The target is a carboxymuconolactone decarboxylase family protein from the Terrabacteria group.

Target sequence: MSDDRYGRGKERFLEVHDEKALATVESLGDLGRAIVEFAYGDVYSRPGLTLRDREIAAVAALVATGRSSQIPQHLRASLKAGLTPDELREIILQTATIAGFPPAMNAMSTLKTVLGPES

Starting nanobody, numbered sequentially along the chain: QLQLVESGGGLVQAGGSMRLSCAASGTYGIQYMGWHRQAPGKQRELVARIIEWYTDYDDSVKGRFTISRDNTKNTVYLQMNSLKVEDTAVYYCAALAKGSRGYKGEFNYWGQGTQVTVSS

Predicted structure:
């Protein structure tokens, strides 16, 4: 058992997201454990970048690869980490130089939804 | 230059409600606004912030406090319900100006504060 990795991963995960998201990830069995331990316990816990920096990278990658289901959660995580709407628009615009317009258009639409009124 | 003016504070009984307002004026645009509070002998802590319609709350006030704004986005409100004696504090309005970089919890303009006192 890797108490340091899993425990550290849960703590870091909750700084980035919330309890509801953690419960969903933990329901994924071995994949969920790998996400908590490796992504959050190891990578997100390295000292070289702030949480803000890491969310910039995460949003850029999710947009560029078209991972539509995960984009809203990481846009919310970015706002929690202190990124502004203008900064998120800049990130999306930057990804278009590599990934083209369709993924960027989708991400811009998703940002409008995240920033918009609740339905 | 951006100026923030709080209003609406005062004395209220525990279990009661109160609404704070913060009006922003000046030449700068605003990226987001929020409320902090400082209880006697404690550090200033974030209560709530609003980024367009996205809202974020401290756990101690979730379900009891609601941050909102007017159509111009230059006035924000904090509706405080089910008030507890622990909510007694000076409440500060804060803003991050347009063109500033964001960091978690960072604001670069502050109001002078309004006292909220919750009596038992």
């Amino acid at each position: 058992m890797s108490d340091d990795r899993y425990g550290r991963g849960k703590e870091r995960f909750l700084e980035v997201h919330d309890e509801k998201a953690l419960a969903t990830v933990e329901s994924l069995g071995d994949l969920g454990r790998a996400i908590v331990e490796f992504a959050y316990g190891d990578v997100y816990s390295r000292p070289g970048l702030t949480l803000r920096d890491r969310e910039i990278a995460a949003v850029a990658a999710l947009v560029a690869t078209g991972r539509s289901s995960q984009i809203p959660q990481h846009l919310r995580a970015s706002l929690k980490a202190g990124l502004t709407p203008d900064e998120l628009r800049e990130i999306i615009l930057q990804t278009a130089t590599i990934a083209g317009f369709p993924p960027a258009m989708n991400a811009m639409s998703t940002l409008k939804t995240v920033l918009g009124p609740e339905s | 230059q951006l100026q923030l003016v709080e209003s609406g504070g005062g004395l209220v009984q525990a279990g009661g409600s109160m609404r704070l307002s913060c009006a922003a004026s000046g030449t700068y645009g605003i990226q987001y606004m929020g409320w902090h509070r400082q209880a006697p002998g404690k550090q200033r802590e974030l209560v709530a912030r609003i980024i367009e319609w996205y809202t974020d709350y401290d756990d101690s006030v979730k379900g009891r406090f609601t941050i909102s704004r007017d159509n111009t986005k230059n006035t924000v409100y904090l509706q405080m319900n089910s008030l507890k004696v622990e909510d007694t504090a000076v409440y500060y309005c804060a803003a991050l100006a347009k063109g500033s970089r964001g960091y978690k919890g960072e604001f670069n303009y502050w109001g002078q504060g309004t006292q909220v006192t919750v009596s038992s």

All structures and binding effects described here are computed predictions, and none has been measured.

Problem 1. What happens when the binder takes R49F in CDR2 and K104M in CDR3?

Solution. Predicted affinity decreases. In the parent sequence, binder R49 hydrogen-bonds to the backbone of target L79, and binder K104 shares a backbone hydrogen bond with target A81. The variant cannot be placed reliably, so its contacts are unknown. Phenylalanine cannot donate arginine's hydrogen bond, which may be part of the cost.

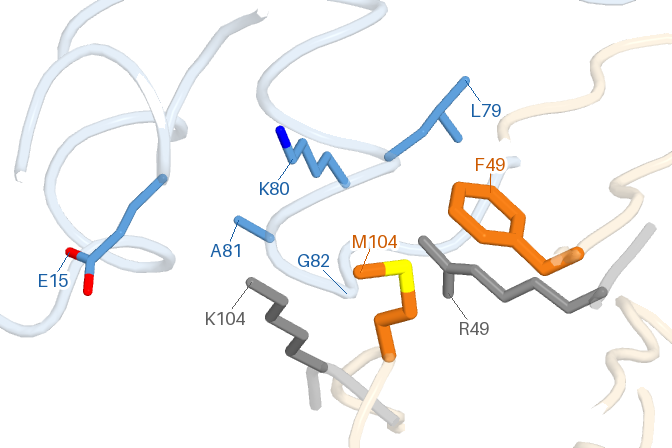
K104M and R49F near target E15, L79 and A81, with old side chains gray, new ones orange and target residues blue. Each close-up shows one of several predicted models, with close polar atoms joined by dashes; the discussion ignores those that don't recur across predictions.

Problem 2. How does the binder fare with two serines, W53S in CDR2 and G102S in CDR3?

Solution. It is inferior by the score. Binder W53 lies against target G116 and P117 and bonds backbone to backbone with L115, while the binder's G102 backbone hydrogen-bonds to target R52. No dependable arrangement emerges for the variant. Serine plausibly offers too little surface at 53, or too little backbone freedom at 102.

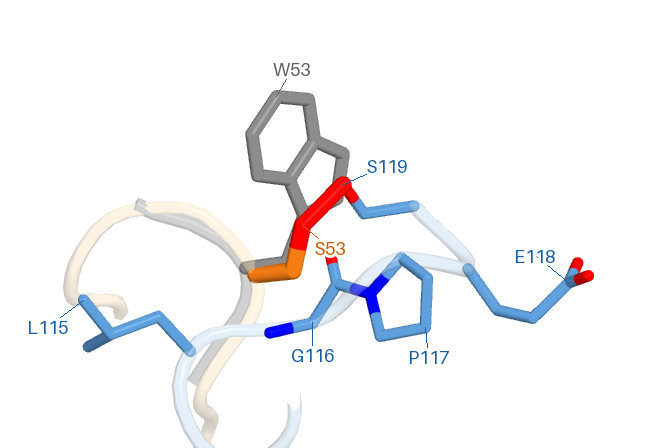
W53S beside target residues L115 to S119.

Problem 3. What about neighbouring threonines in CDR2, W53T and Y54T?

Solution. This pair lowers predicted affinity. Along with the tryptophan, it removes binder Y54, whose ring rests on target R76, L79 and L115. The new contacts are uncertain, but two short polar side chains probably cover this patch poorly.

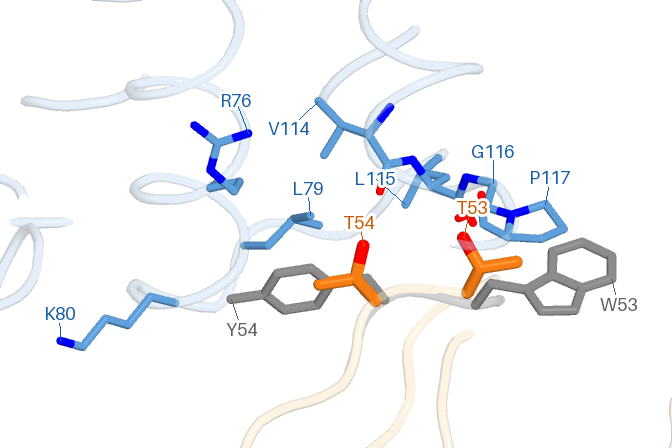
Y54T and W53T, laid onto the parent's pose, near target R76, L79, L115 and P117.

Problem 4. Suppose W53S is paired with K104R. Which way does the trial go?

Solution. The variant is inferior by the score, and its position on the target is unresolved. Arginine preserves the charge at binder 104 and could in principle keep the backbone bond to target A81. Suspicion therefore falls on the lost tryptophan packing, although the trial does not isolate it.

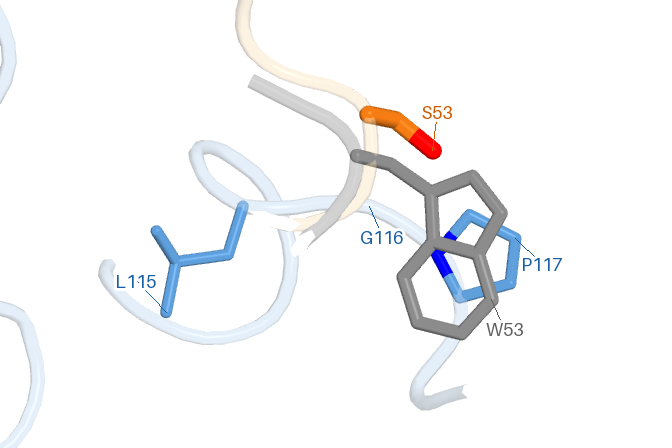
W53S with target L115, G116 and P117.

Problem 5. What follows if CDR2 gives up a tyrosine through Y54Q and CDR3 receives one through G102Y?

Solution. Predicted affinity decreases, with no trustworthy model of the complex. Glutamine is a polar substitute for a ring that covers target L79 and L115. Tyrosine, meanwhile, may crowd the spot where the binder's glycine backbone meets target R52.

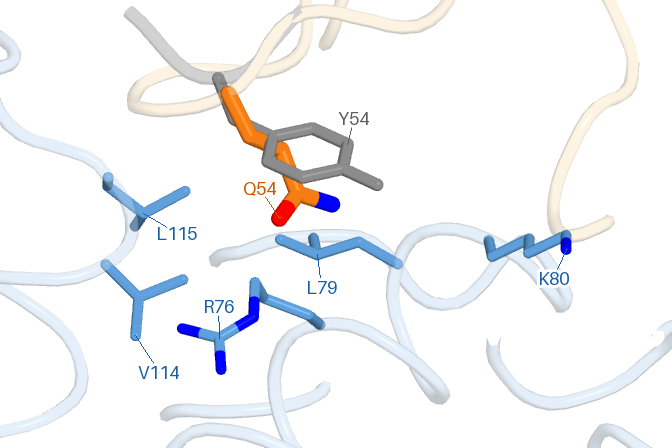
Y54Q, overlaid on the parent's pose, among target R76, L79 and L115.

Problem 6. How do Y54L in CDR2 and K104P in CDR3 compare with the parent sequence?

Solution. Predicted affinity increases, and this variant becomes the parent sequence. Binder L54 only grazes target L79, V114 and L115, while binder P104 rests against target A81 in place of the backbone hydrogen bond. Elsewhere, binder Q31 moves its hydrogen bond from target T84 to D86, and the binder's G102 backbone gains one to target E87. Leucine may keep a nonpolar surface with less bulk, and proline may steady the loop, but neither can be credited alone.

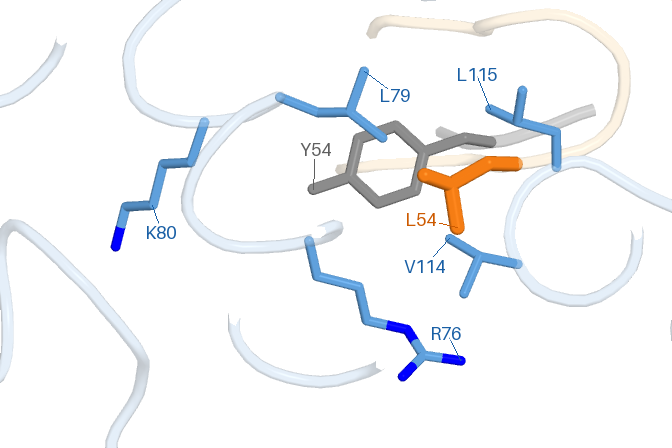
Y54L beside target R76, L79, V114 and L115.

Problem 7. On this new parent sequence, what do Y103S and P104I do in CDR3?

Solution. They make it inferior by the score. Binder Y103 lies against target R52, and binder P104 against target A81; where their replacements sit is unclear. An aromatic ring is a good partner for arginine, so its loss may matter, as may the loss of proline's rigidity.

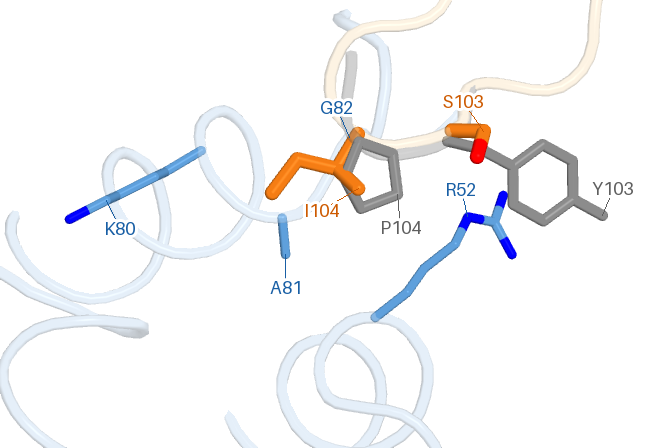
P104I and Y103S near target R52 and A81.

Problem 8. What is the effect of two methionines, Y32M in CDR1 and I51M in CDR2?

Solution. Predicted affinity decreases sharply, and the variant finds no convincing placement. Binder Y32 only brushes target T84, whereas binder I51 nestles against target L79 and P85. Exchanging that compact, branched side chain for a flexible one seems the likelier cause, though the two effects are not separated.

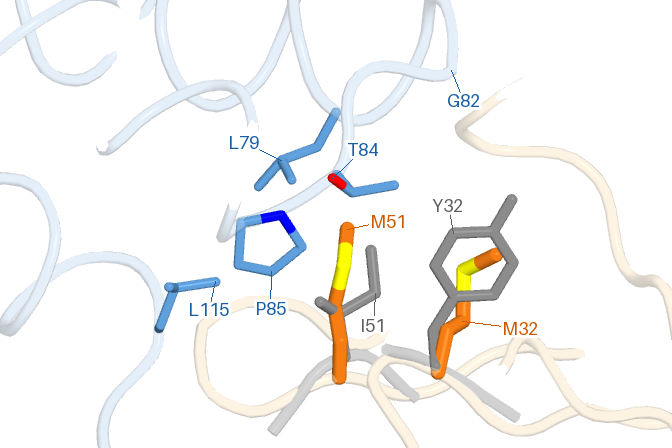
I51M and Y32M, laid onto the parent's pose, with target L79, T84 and P85.

Problem 9. How does CDR3 respond to L96N, S100D and R101K together?

Solution. The result is far inferior by the score. Binder L96 and S100 skim target T84, and binder R101 forms a salt bridge with target E87 despite lying near the positive target R52. Without a reliable structure, we can only suggest that lysine reproduces this bridge poorly, or that aspartate is unwelcome near the target's acidic D86 and E87.

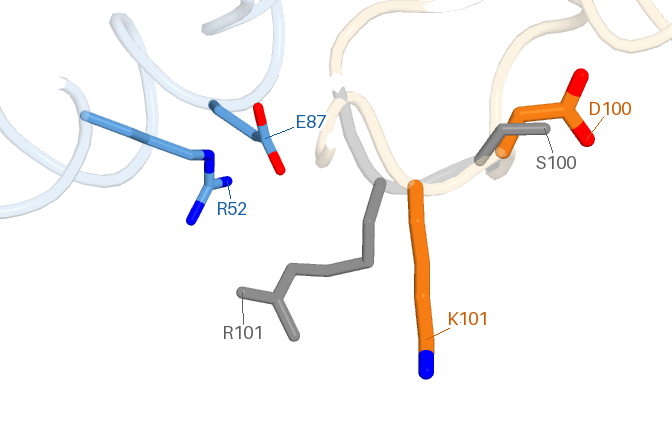
R101K and S100D with target R52 and E87.

Problem 10. What comes of one replacement in each CDR: Y32I, D56L and P104K?

Solution. This variant is superior by the score and is carried forward. Binder D56 has no steady partner, but L56 lies against target K80, whose long hydrocarbon stem suits leucine. The restored binder K104 forms a salt bridge with target E15, and binder I32, like the tyrosine, hardly meets target T84. Binder R49 adds packing and a hydrogen bond at target K80, and binder Q31 switches its bond back from target D86 to T84. Fuller contact around K80 is a plausible contributor, as is the new bridge.

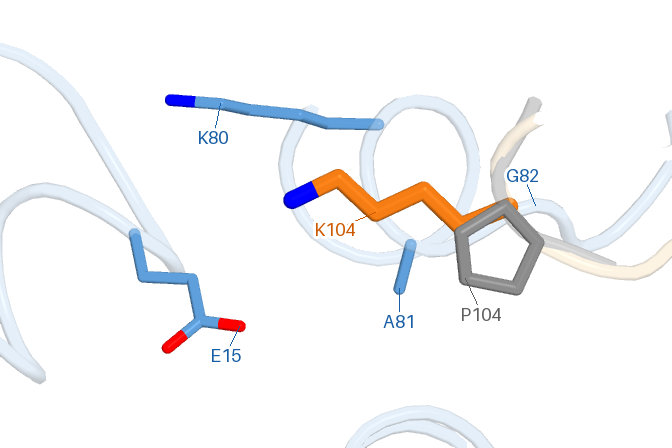
P104K with target E15, K80, A81 and G82.

Problem 11. What if aromatic rings enter through I32Y in CDR1 and L54W in CDR2?

Solution. There is a large decrease in predicted affinity. Binder W54 reaches target R76, L79 and K80, where leucine meets only L79, and binder Y32 lightly touches target G82 and T84. However, binder R49 loses its packing against target K80, and binder Q31 and K98 lose theirs against target D86. The larger rings may gain local contact at the expense of the overall fit.

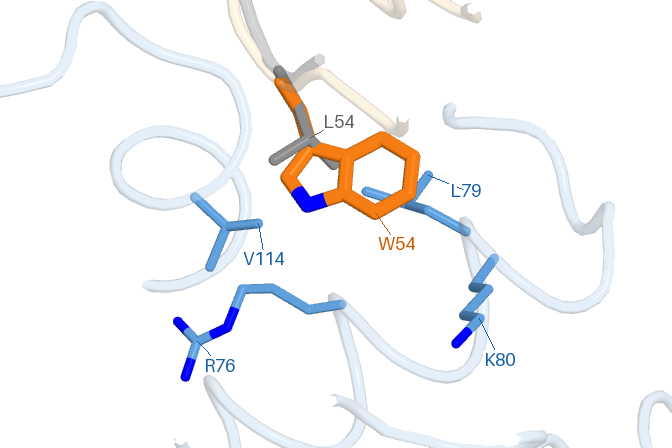
L54W among target R76, L79, K80 and V114.

Problem 12. Where do E52Y and W53R, both in CDR2, leave the design?

Solution. They leave it inferior by the score. Binder Y52 contacts target P85, L115 and E118, but gives up glutamate's salt bridge to target R89. Binder R53 hydrogen-bonds to the backbone of target T113 and V114, losing tryptophan's backbone bond to L115 and its contact with P117. Binder Q31 also leaves target T84 for D86. The new interactions apparently fail to repay those lost.

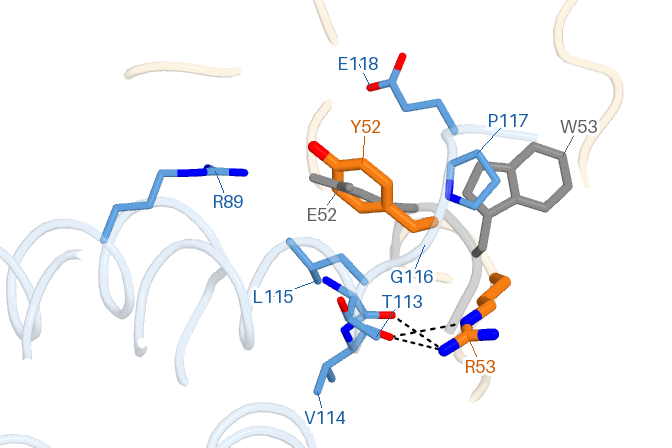
W53R and E52Y near target R89 and residues T113 to E118.

Problem 13. What do you expect from Y28V in CDR1 and S100M in CDR3?

Solution. Predicted affinity increases greatly, and both replacements join the parent sequence. Neither tyrosine nor valine at binder 28 holds a steady target contact, and methionine at binder 100 merely grazes target T84, as serine does. Some packing is even lost, from binder Q31 and K98 against target D86 and from binder W53 against target L115. The contacts do not explain this gain.

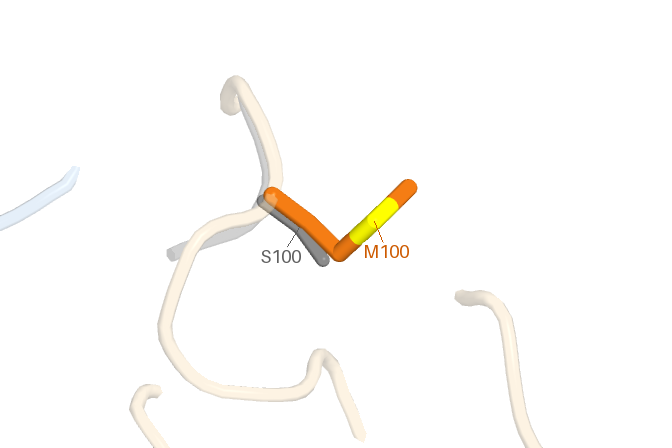
S100M, with no target residue close enough to be drawn.

Problem 14. How do the CDR3 replacements L96S and R101H fare?

Solution. By the score, they are far inferior to the parent sequence. Binder 96 remains in marginal contact with target T84. Binder H101 touches target E87 but lacks arginine's salt bridge, and the binder's G102 backbone loses its bond to target R52. Histidine is shorter and mostly uncharged, which could account for the loss, although serine might also unsettle the loop.

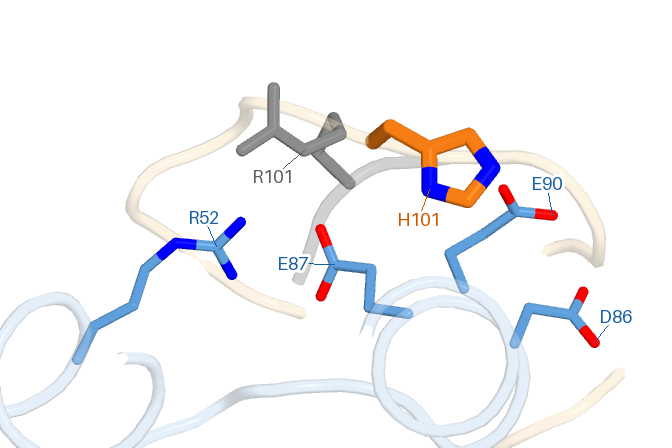
R101H near target R52, D86, E87 and E90.

Problem 15. What happens with Q31E in CDR1 alongside W53S in CDR2?

Solution. Predicted affinity decreases steeply. Binder Q31 hydrogen-bonds to target T84; glutamate instead bonds to the backbone of target D86, bringing two negative charges close together. Binder S53 keeps the backbone bond to target L115 and adds a hydrogen bond to S119, but no longer covers G116 and P117. Binder L56 also loses target K80, and binder R101 its bridge to target E87. Repulsion and lost packing may both contribute.

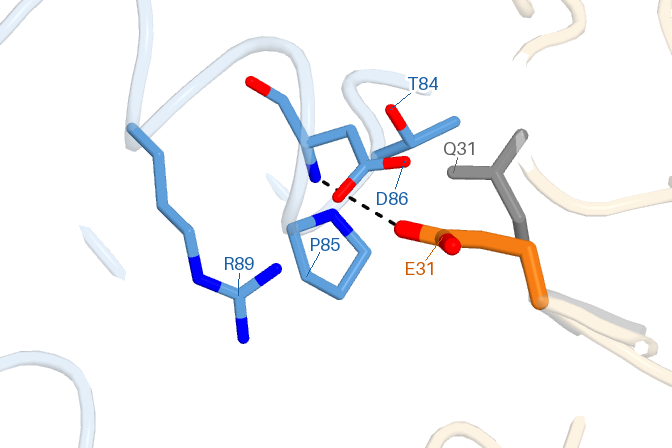
Q31E beside target T84, P85, D86 and R89.

Problem 16. Consider E52L in CDR2 with L96Y in CDR3. How does the pair rank?

Solution. It is far inferior by the score, and no clear binding geometry emerges. Leucine cannot replace the salt bridge from binder E52 to target R89, even if it could still reach target L115. Tyrosine may also be awkward at binder 96, where leucine just reaches target T84.

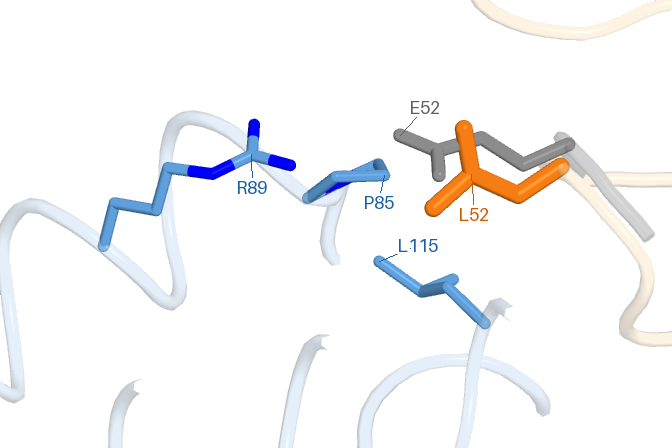
E52L, superimposed on the parent's pose, with target P85, R89 and L115.

Problem 17. What results from exchanging two CDR2 leucines through L54I and L56Q?

Solution. Predicted affinity decreases markedly. Binder L54 sits against target L79 and L115, and binder L56 against target K80, while the variant's contacts cannot be assigned with confidence. Isoleucine branches closer to the backbone and may fit differently, and glutamine offers lysine's stem a less hydrophobic partner.

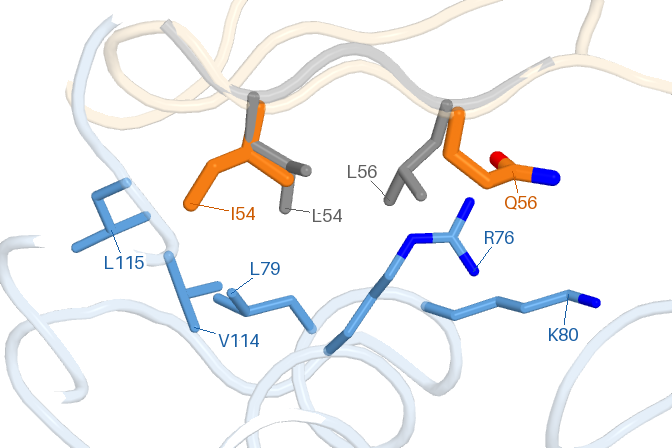
L54I and L56Q, laid onto the parent's pose, near target L79, K80 and L115.

The best design overall comes from trial 13 and is far superior to the start by the score, with a confidently modelled interface. It carries Y28V, Y32I, Y54L, D56L and S100M, and position 104 is back to lysine.

Final sequence: QLQLVESGGGLVQAGGSMRLSCAASGTVGIQIMGWHRQAPGKQRELVARIIEWLTLYDDSVKGRFTISRDNTKNTVYLQMNSLKVEDTAVYYCAALAKGMRGYKGEFNYWGQGTQVTVSS

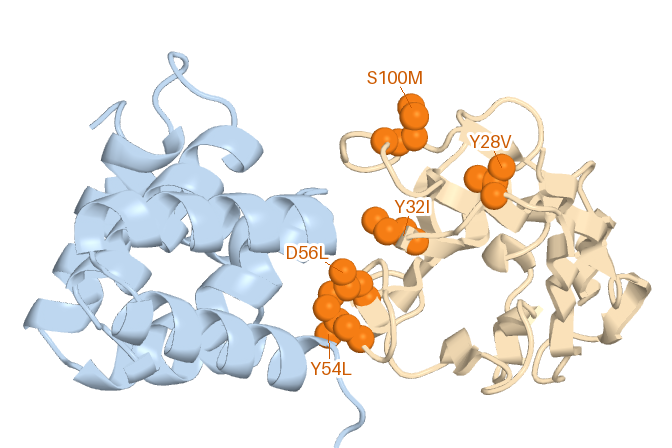
The whole final complex, with the target pale blue, the binder pale orange and side chains that differ from the start as orange spheres.

What, then, does this target want? The predictions favor a largely hydrophobic CDR2: binder I51 and L54 against target L79 and L115, binder L56 against target K80, and binder W53 across target G116 and P117. They also favor matched charges, with binder E52, K98 and R101 meeting target R89, D86 and E87, respectively. Hydrogen bonds run from binder Q31 to target T84, from binder R49 to the backbone of target L79 and K80, and from the binder's G102 backbone to target R52 and E87. Binder Y103 adds an aromatic partner for target R52. Binder V28 and M100 are favored as a pair, for reasons the contacts do not reveal.

Since the replacements always come in groups, advice on any single position is an inference. With that caution, the predictions disfavor removing the salt bridges at binder 52 and 101, shrinking W53 or Y103, enlarging G102, and placing an acid beside target D86. At binder 54 they favor leucine over the polar, aromatic and beta-branched alternatives tried.